Side-chain swaps in a minibinder against a Collinsella ERCC4 domain-containing protein

Target, the ERCC4 domain-containing protein from Collinsella: MLIVDSRQKAGKHVTKNKWWMEHRVPLVTMKLDFGDYQRPGSNISIDTKNSIQELVMDVGRDHARFVRECERAAAAGYRLLVLVESNEKYNDPAQLERWVSDVCKRCRMCSTPREKGRRCRRGTRPMQGQTLVKILATLEKKYGVRFEFTSKRNCAKRICEVLGIEYQ

Starting binder: SELAALLSFMRRQNPDPREHARSTKRESFERALKIAGVTEEDIAEEMPKSPELGAWLERFFRALNA

Modelled complex:
Amino acid sequence: MLIVDSRQKAGKHVTKNKWWMEHRVPLVTMKLDFGDYQRPGSNISIDTKNSIQELVMDVGRDHARFVRECERAAAAGYRLLVLVESNEKYNDPAQLERWVSDVCKRCRMCSTPREKGRRCRRGTRPMQGQTLVKILATLEKKYGVRFEFTSKRNCAKRICEVLGIEYQ
Amino acid sequence: SELAALLSFMRRQNPDPREHARSTKRESFERALKIAGVTEEDIAEEMPKSPELGAWLERFFRALNA
Repeated sequence: MLIVDSRQKAGKHVTKNKWWMEHRVPLVTMKLDFGDYQRPGSNISIDTKNSIQELVMDVGRDHARFVRECERAAAAGYRLLVLVESNEKYNDPAQLERWVSDVCKRCRMCSTPREKGRRCRRGTRPMQGQTLVKILATLEKKYGVRFEFTSKRNCAKRICEVLGIEYQ
Repeated sequence: SELAALLSFMRRQNPDPREHARSTKRESFERALKIAGVTEEDIAEEMPKSPELGAWLERFFRALNA
């Protein structure tokens, strides 16, 4: 059975819940102290992010909260896996280094194809892939957390595979 | 066994049984037992085999039923 954190908003996970229903994966809702998805008998807890930009917020702005979650998981004998719904190519660190912040992709202040990190006209200097890769490596080394990237289409299936849950 | 996995999961998830019981809907716990094919009698038979787990479960059930 797949244990789903009770704090999840029902409207935000419809695609994954539909996929699990169609593939006969039993779901049970319980409050989880860390992560979003677990299976009884596994020591892995999966924490999902809907984008790389959400990941950036957690490991940057919300760093202390994220570290506390990693520490709770480790204290309970779990490995936290952060599964990011984006592109599986980012499992290669060289590809993740090339990731450009969503803030910069939508910003019109840099109308040329030059790199935005050199001089940000907004002054905010959004986190880019080069910094993100280093932060993730540090978190893995320091707290034992792991990061993985998957497509939105394949996320529900990948959760089952990681947790060792059979599906039809 | 699926019973051992379920009981270990519940204890590891939150070492404080009263906090776990407050956050766990009774219906969700009963559903987990049904999916695992586990009865409350099976749990009662397993509790004496691990005194630490048994003590945790007694506090959990007391809080769940309060």

All structures and binding outcomes here are computed predictions rather than measurements.

1. The binder's F9 rests against target I3, M30, L32, Q38 and P40, and its R12 against target Y78. For binding, is the F9->N/R12->P variant an upgrade or a downgrade? Prediction: A large downgrade, so the start remains the running best. No reliable bound arrangement emerges. Polar asparagine probably suits this mostly hydrophobic patch poorly, and proline may distort helix 1.

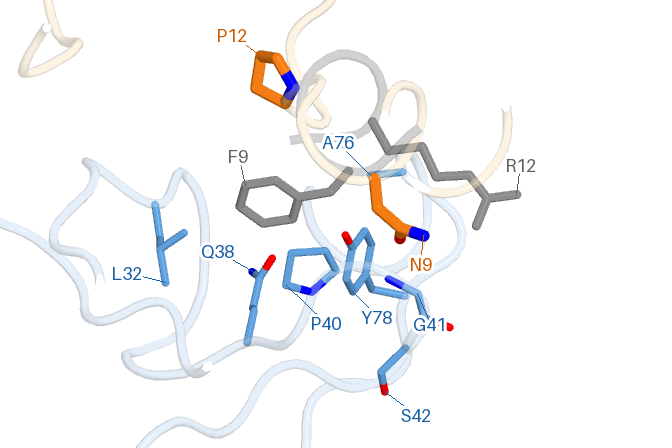
F9->N/R12->P laid onto the earlier design's pose, with old side chains gray, new ones orange, and target residues including L32, Q38, P40 and Y78 blue. These views use one predicted model apiece and draw its polar contacts as dashes; the text counts only contacts that most of the models share.

2. Binder Q13 touches target L32 and hydrogen-bonds to target Q38, while binder R31 bonds to the target's L27 backbone and touches its V28. After Q13->T/R31->V, does binding go down? Prediction: Yes, it goes down sharply. The binder cannot be placed with confidence. Both replacements are short and beta-branched, so they may fail to reach the target and may also weaken their helices.

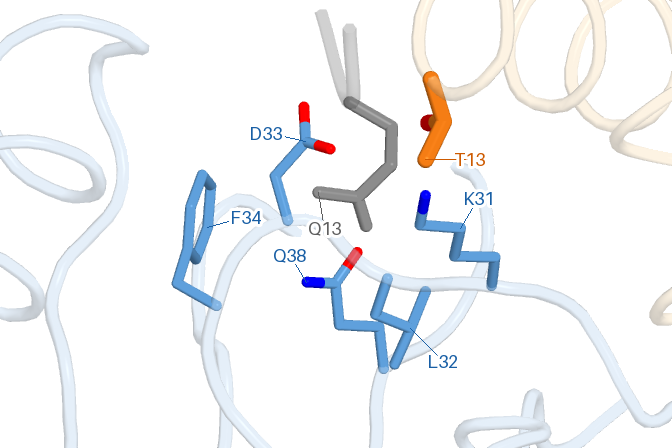
Q13->T beside target L32, D33 and Q38.

3. In helix 3, binder F29 grazes target M30, and binder R31 meets target L27 and V28. Does F29->L/R31->K retain less affinity than the running best? Prediction: No, it holds much more and becomes the running best. Leucine still grazes target M30, lysine keeps arginine's contacts, and binder S28 loses its hydrogen bond to the target's T29 backbone. These contacts do not explain the gain, and neither swap can be credited alone.

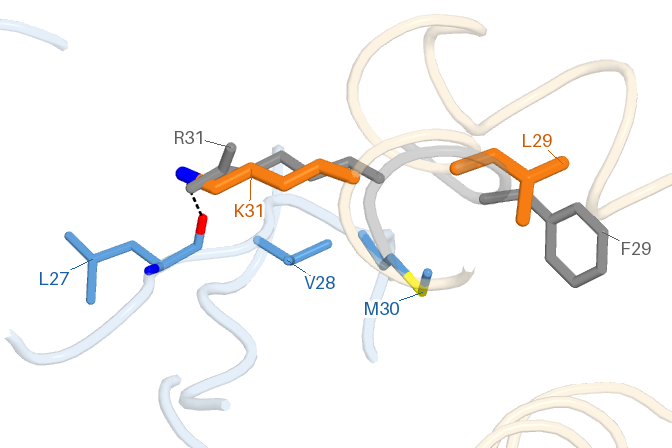
F29->L/R31->K beside target L27, V28 and M30.

4. Further along helix 3, binder I35 lies against target M1, which binder A36 only brushes. Is I35->V/A36->I an upgrade or a downgrade for binding? Prediction: A large downgrade. Valine touches target M1 and P26, while the new isoleucine still only brushes target M1. Binder S28 regains its hydrogen bond, but binder A5 leaves target P40. An extra beta-branched residue may strain the helix, though the contacts give no clear cause.

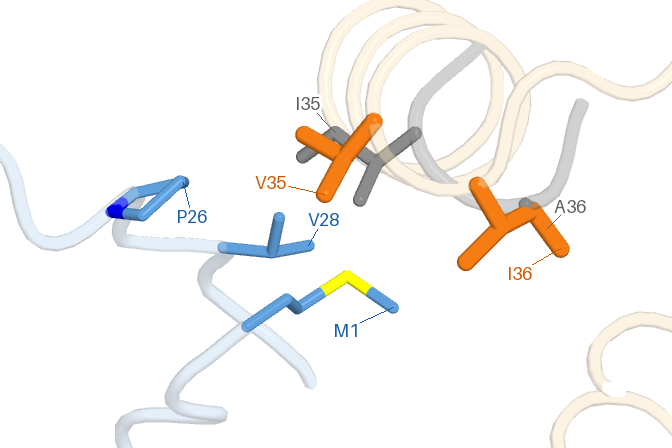
I35->V/A36->I beside target M1, P26 and V28.

5. Binder F9 covers target I3, L32, Q38 and P40, and the binder's loop residue T24 sits on target M30. After F9->E/T24->W, does binding drop? Prediction: Yes, it drops steeply. Modelling finds no dependable complex. Burying a charged glutamate among hydrophobic side chains is probably costly, and tryptophan may be too large for the loop site.

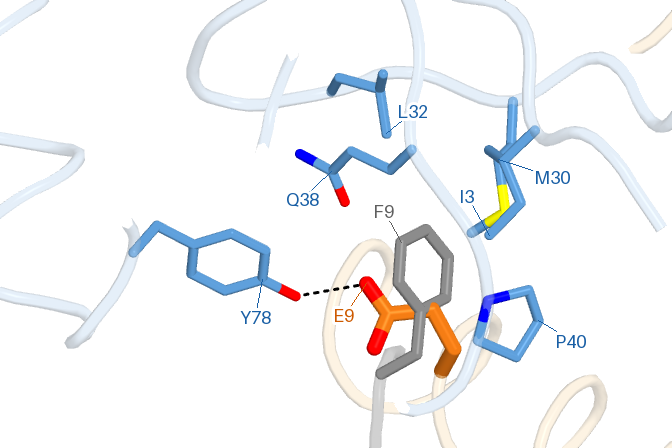
F9->E beside target I3, L32, Q38 and P40.

6. Binder H20, in helix 2, has no lasting target contact, while binder T24 touches target M30. Does H20->A/T24->V retain less affinity than the running best? Prediction: No, it holds more, and both swaps carry forward. Alanine makes no steady contact either, and valine stays on target M30, but the binder shifts. Its L6 reaches target P40, its F9 and Q13 reach target M30, and its R12 lets go of target A76, G77 and Y78. Valine, with a methyl in place of threonine's hydroxyl, may suit methionine better, though alanine could also help by stabilizing helix 2.

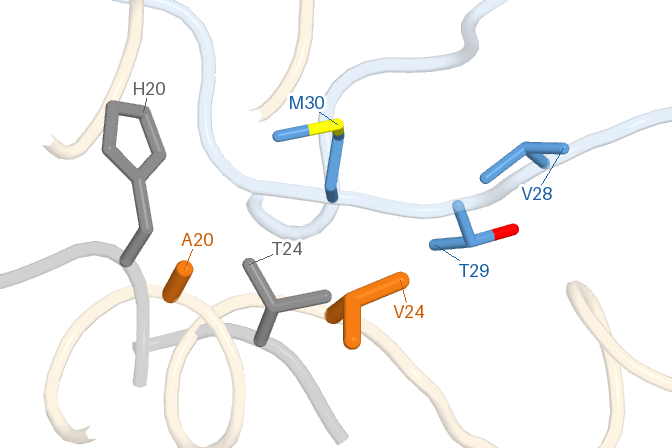
H20->A/T24->V with target V28, T29 and M30.

7. The binder's loop residue K25 lies against target T29, their backbones hydrogen-bonded, and binder I35 now rests on target R24 and P26. For binding, is K25->T/I35->W an upgrade or a downgrade? Prediction: A downgrade. Threonine preserves the loop contacts. Tryptophan lies on target M21 and R24, and binder A32 moves from target P26 to target M1. The bulky ring may push helix 3 off its seat on the proline.

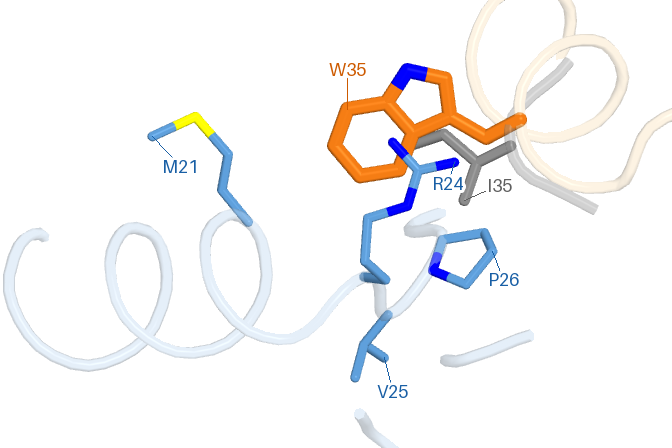
I35->W beside target M21, R24 and P26.

8. Binder N14, in a loop, skims target M30, and binder K31 now has no steady target partner. After N14->I/K31->Y, does binding go down? Prediction: Yes, a long way. Isoleucine settles on target M30, and tyrosine grazes target M21. Binder S23 trades its backbone-to-backbone bond with target K31 for another hydrogen bond to that backbone, and binder S28 stops packing against target T29. Disturbing this stretch may cost more than the added hydrophobic contact returns.

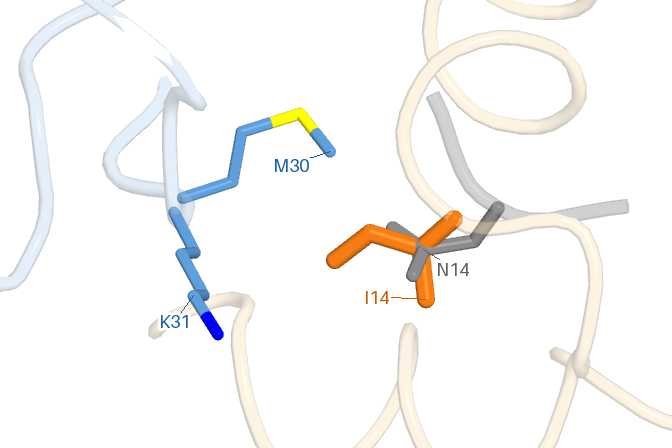
N14->I beside target M30 and K31.

9. Binder S28 nestles against target T29 and hydrogen-bonds to its backbone, while binder K31 holds no steady contact. Does S28->R/K31->I retain less affinity than the running best? Prediction: Yes, it retains far less. Arginine only skims target L27 and T29, and isoleucine finds no partner. Backbone pairing is lost between binder S23 and target K31, and between binder K25 and target T29. Arginine probably cannot fit where serine does and pries the chains apart.

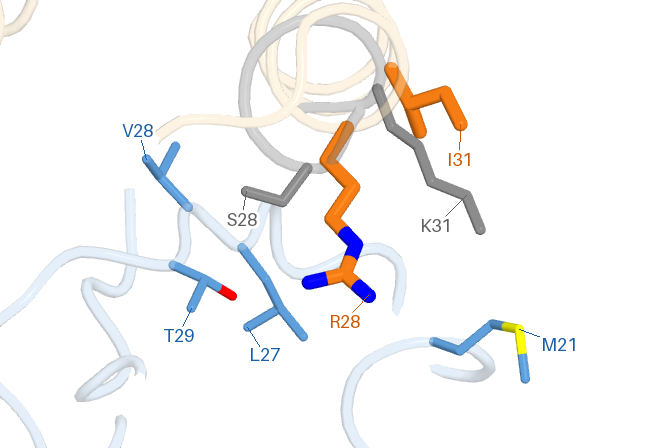
S28->R/K31->I with target M21, L27, V28 and T29.

10. Neither binder K31 in helix 3 nor binder P48 in helix 4 touches the target consistently. Is K31->R/P48->R an upgrade or a downgrade for binding? Prediction: An upgrade, and the new running best, with position 31 back to its starting residue. Neither arginine makes a steady contact. Binder E2 gains a salt bridge with target R39, binder S23 adds a bond to the target's K31 backbone, and binder F9 leaves target Q38. The benefit may be indirect, perhaps because removing proline steadies helix 4, but neither swap is tested alone.

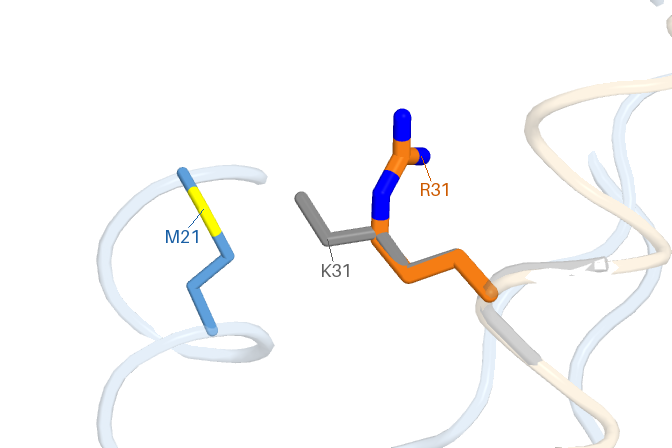
K31->R with target M21.

11. Binder E2 bonds to the target's M1 backbone and pairs with its R39, while binder S28 touches target V28 and T29, bonding to the latter's backbone. After E2->F/S28->L, does binding fall? Prediction: Yes, it falls sharply. Phenylalanine lies on target M1, and leucine just brushes target L27 and T29. Binder A5 and L6 leave target P40, although binder M10 gains target M30. Leucine is probably too bulky here, and its side chain cannot replace serine's hydrogen bond.

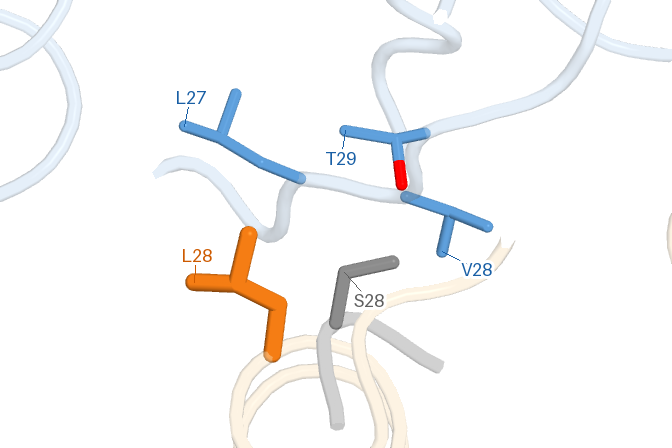
S28->L beside target L27, V28 and T29.

12. In helix 1, binder E2 engages target M1 and R39, and binder L6 lies against target M1 and P40. Does E2->Y/L6->V retain less affinity than the running best? Prediction: Yes, much less. Tyrosine touches target M1 and keeps the backbone bond but not the salt bridge, while valine keeps leucine's partners. Binder A5 loses target P40, binder F9 loses target L32, and binder S23 loses a hydrogen bond. A bulky ring together with a shorter, less helix-friendly valine may seat helix 1 poorly.

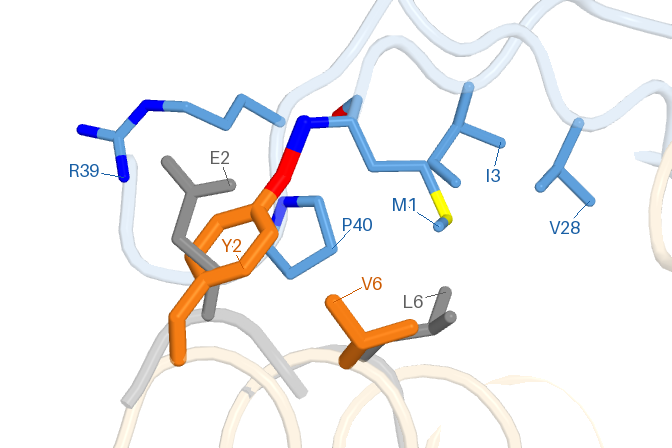
E2->Y/L6->V beside target M1, I3, R39 and P40.

13. Binder S23, in helix 2, pairs backbones with target K31 and also bonds to that backbone through its side chain, while binder L29 rests on target V28. For binding, is S23->F/L29->V an upgrade or a downgrade? Prediction: A large downgrade. Phenylalanine keeps the backbone pairing and lies against target K31, but valine scarcely reaches target V28. Losing the hydroxyl, leucine's reach or both probably outweighs new contacts from binder F9 and M10 to target Q38 and M30, respectively.

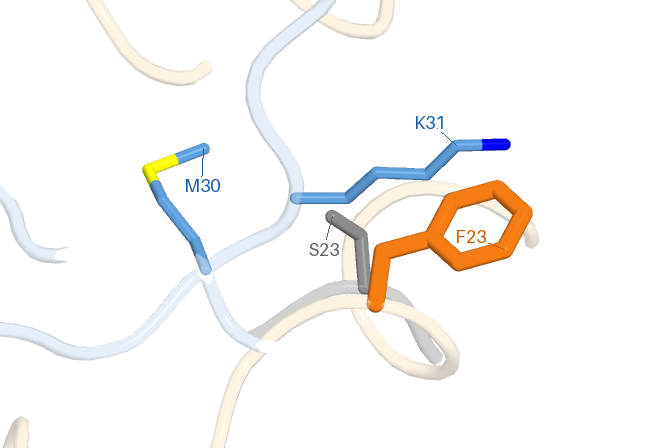
S23->F beside target M30 and K31.

14. Binder A32 and I35 both sit on target P26, and the isoleucine also touches target R24. After A32->I/I35->D, does binding go down? Prediction: Yes, by a wide margin. The new isoleucine spreads over target M1, P26, L27 and V28, but aspartate holds no contact, even with target R24. Helix 1 loses its salt bridge, and its A5 and L6 leave target P40. Aspartate probably removes useful hydrophobic packing, while bulk at position 32 may tilt the binder.

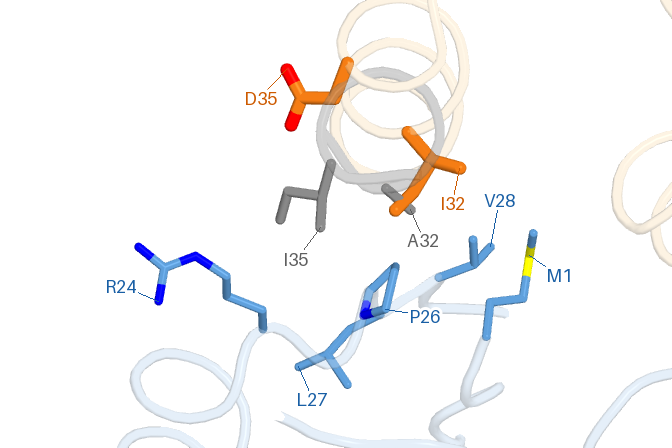
A32->I/I35->D beside target M1, R24, P26 and V28.

15. Binder S28 fits against target V28 and T29, and binder I35 against target R24 and P26. Does S28->E/I35->L retain less affinity than the running best? Prediction: Yes, it retains less. Glutamate keeps serine's contacts and adds a hydrogen bond to target T29, while leucine touches only target P26. Binder S23 loses its bonds to target K31, and binder E2 its bond to target M1. The longer glutamate may gain its bond by displacing its neighbours, though leucine's different shape could also matter.

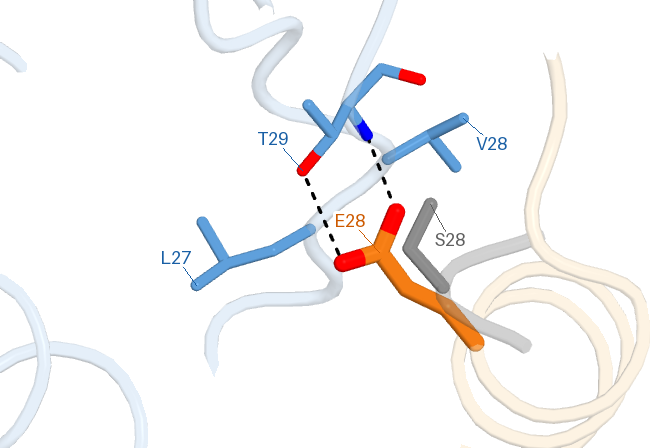
S28->E beside target L27, V28 and T29.

16. Binder F9 covers target I3, M30, L32 and P40, and binder L33, in helix 3, grazes target M1. Is F9->I/L33->M an upgrade or a downgrade for binding? Prediction: Neither; it is a sideways move, and the running best stays. Isoleucine touches the patch only lightly, and methionine has no steady contact. Binder E2 loses its salt bridge but settles against target M1 and P40, and binder L6 reaches target I3. This repacking may compensate for a smaller side chain that is still hydrophobic.

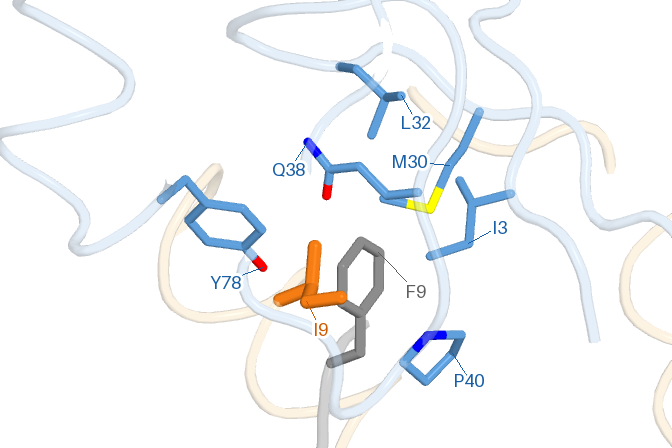
F9->I beside target I3, M30, L32 and P40.

17. Binder E2 engages target M1 and R39, and binder K25 lies against target T29 with their backbones paired. After E2->D/K25->S, does binding drop? Prediction: No, it stays about level, and the swaps are not kept. The shorter aspartate makes no lasting contact, while serine preserves lysine's contacts. This suggests that the salt bridge is dispensable and that position 25 works mainly through its backbone.

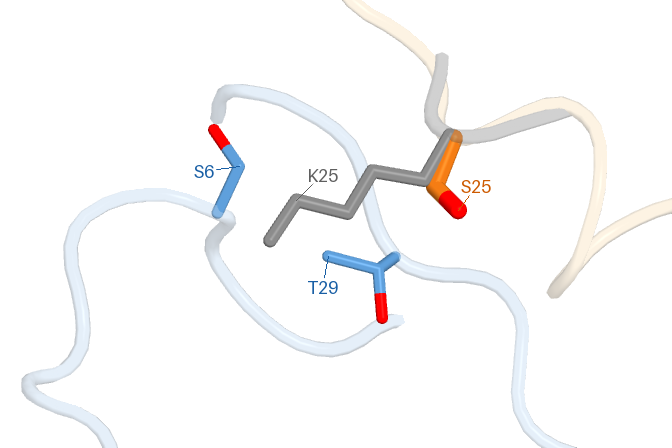
K25->S with target S6 and T29.

The best design overall is variant 10, which differs from the start by H20->A/T24->V/F29->L/P48->R. It is predicted to bind far better than the start, and its interface is modelled with confidence.

Its sequence: SELAALLSFMRRQNPDPREAARSVKRESLERALKIAGVTEEDIAEEMRKSPELGAWLERFFRALNA

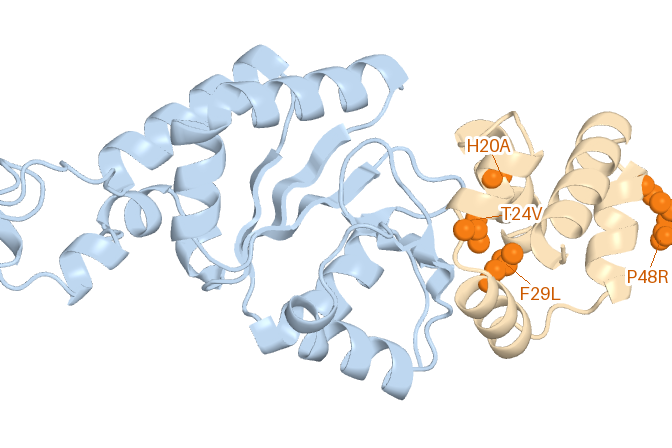
The whole final complex, with the target pale blue, the binder pale orange and side chains that differ from the start as orange spheres.

What does this target want from a binder? Since the swaps come in pairs, lessons about single positions are inferences. The predictions favor a hydrophobic face on helix 1, with binder A5 and L6 on target P40 and position 9 over target I3, M30 and L32. Phenylalanine serves there, and isoleucine appears tolerable.

They also favor close backbone pairing, from binder positions 23 and 25 to target K31 and T29, respectively. Small, hydrogen-bonding serines suit binder positions 23 and 28, and valine at 24 suits target M30, while the side chain at 25 seems to matter less. On helix 3, the favored set is leucine at 29 against target V28, alanine at 32 against target P26, and isoleucine at 35 against target R24 and P26.

The predictions disfavor variants with polar or charged residues at binder position 9, aromatic rings at 2, larger side chains at 28, replacements for isoleucine at 35, or proline at helical positions 12 and 48. Added local contact generally fails to improve predicted binding when it comes with looser backbone pairing or a displaced helix 1.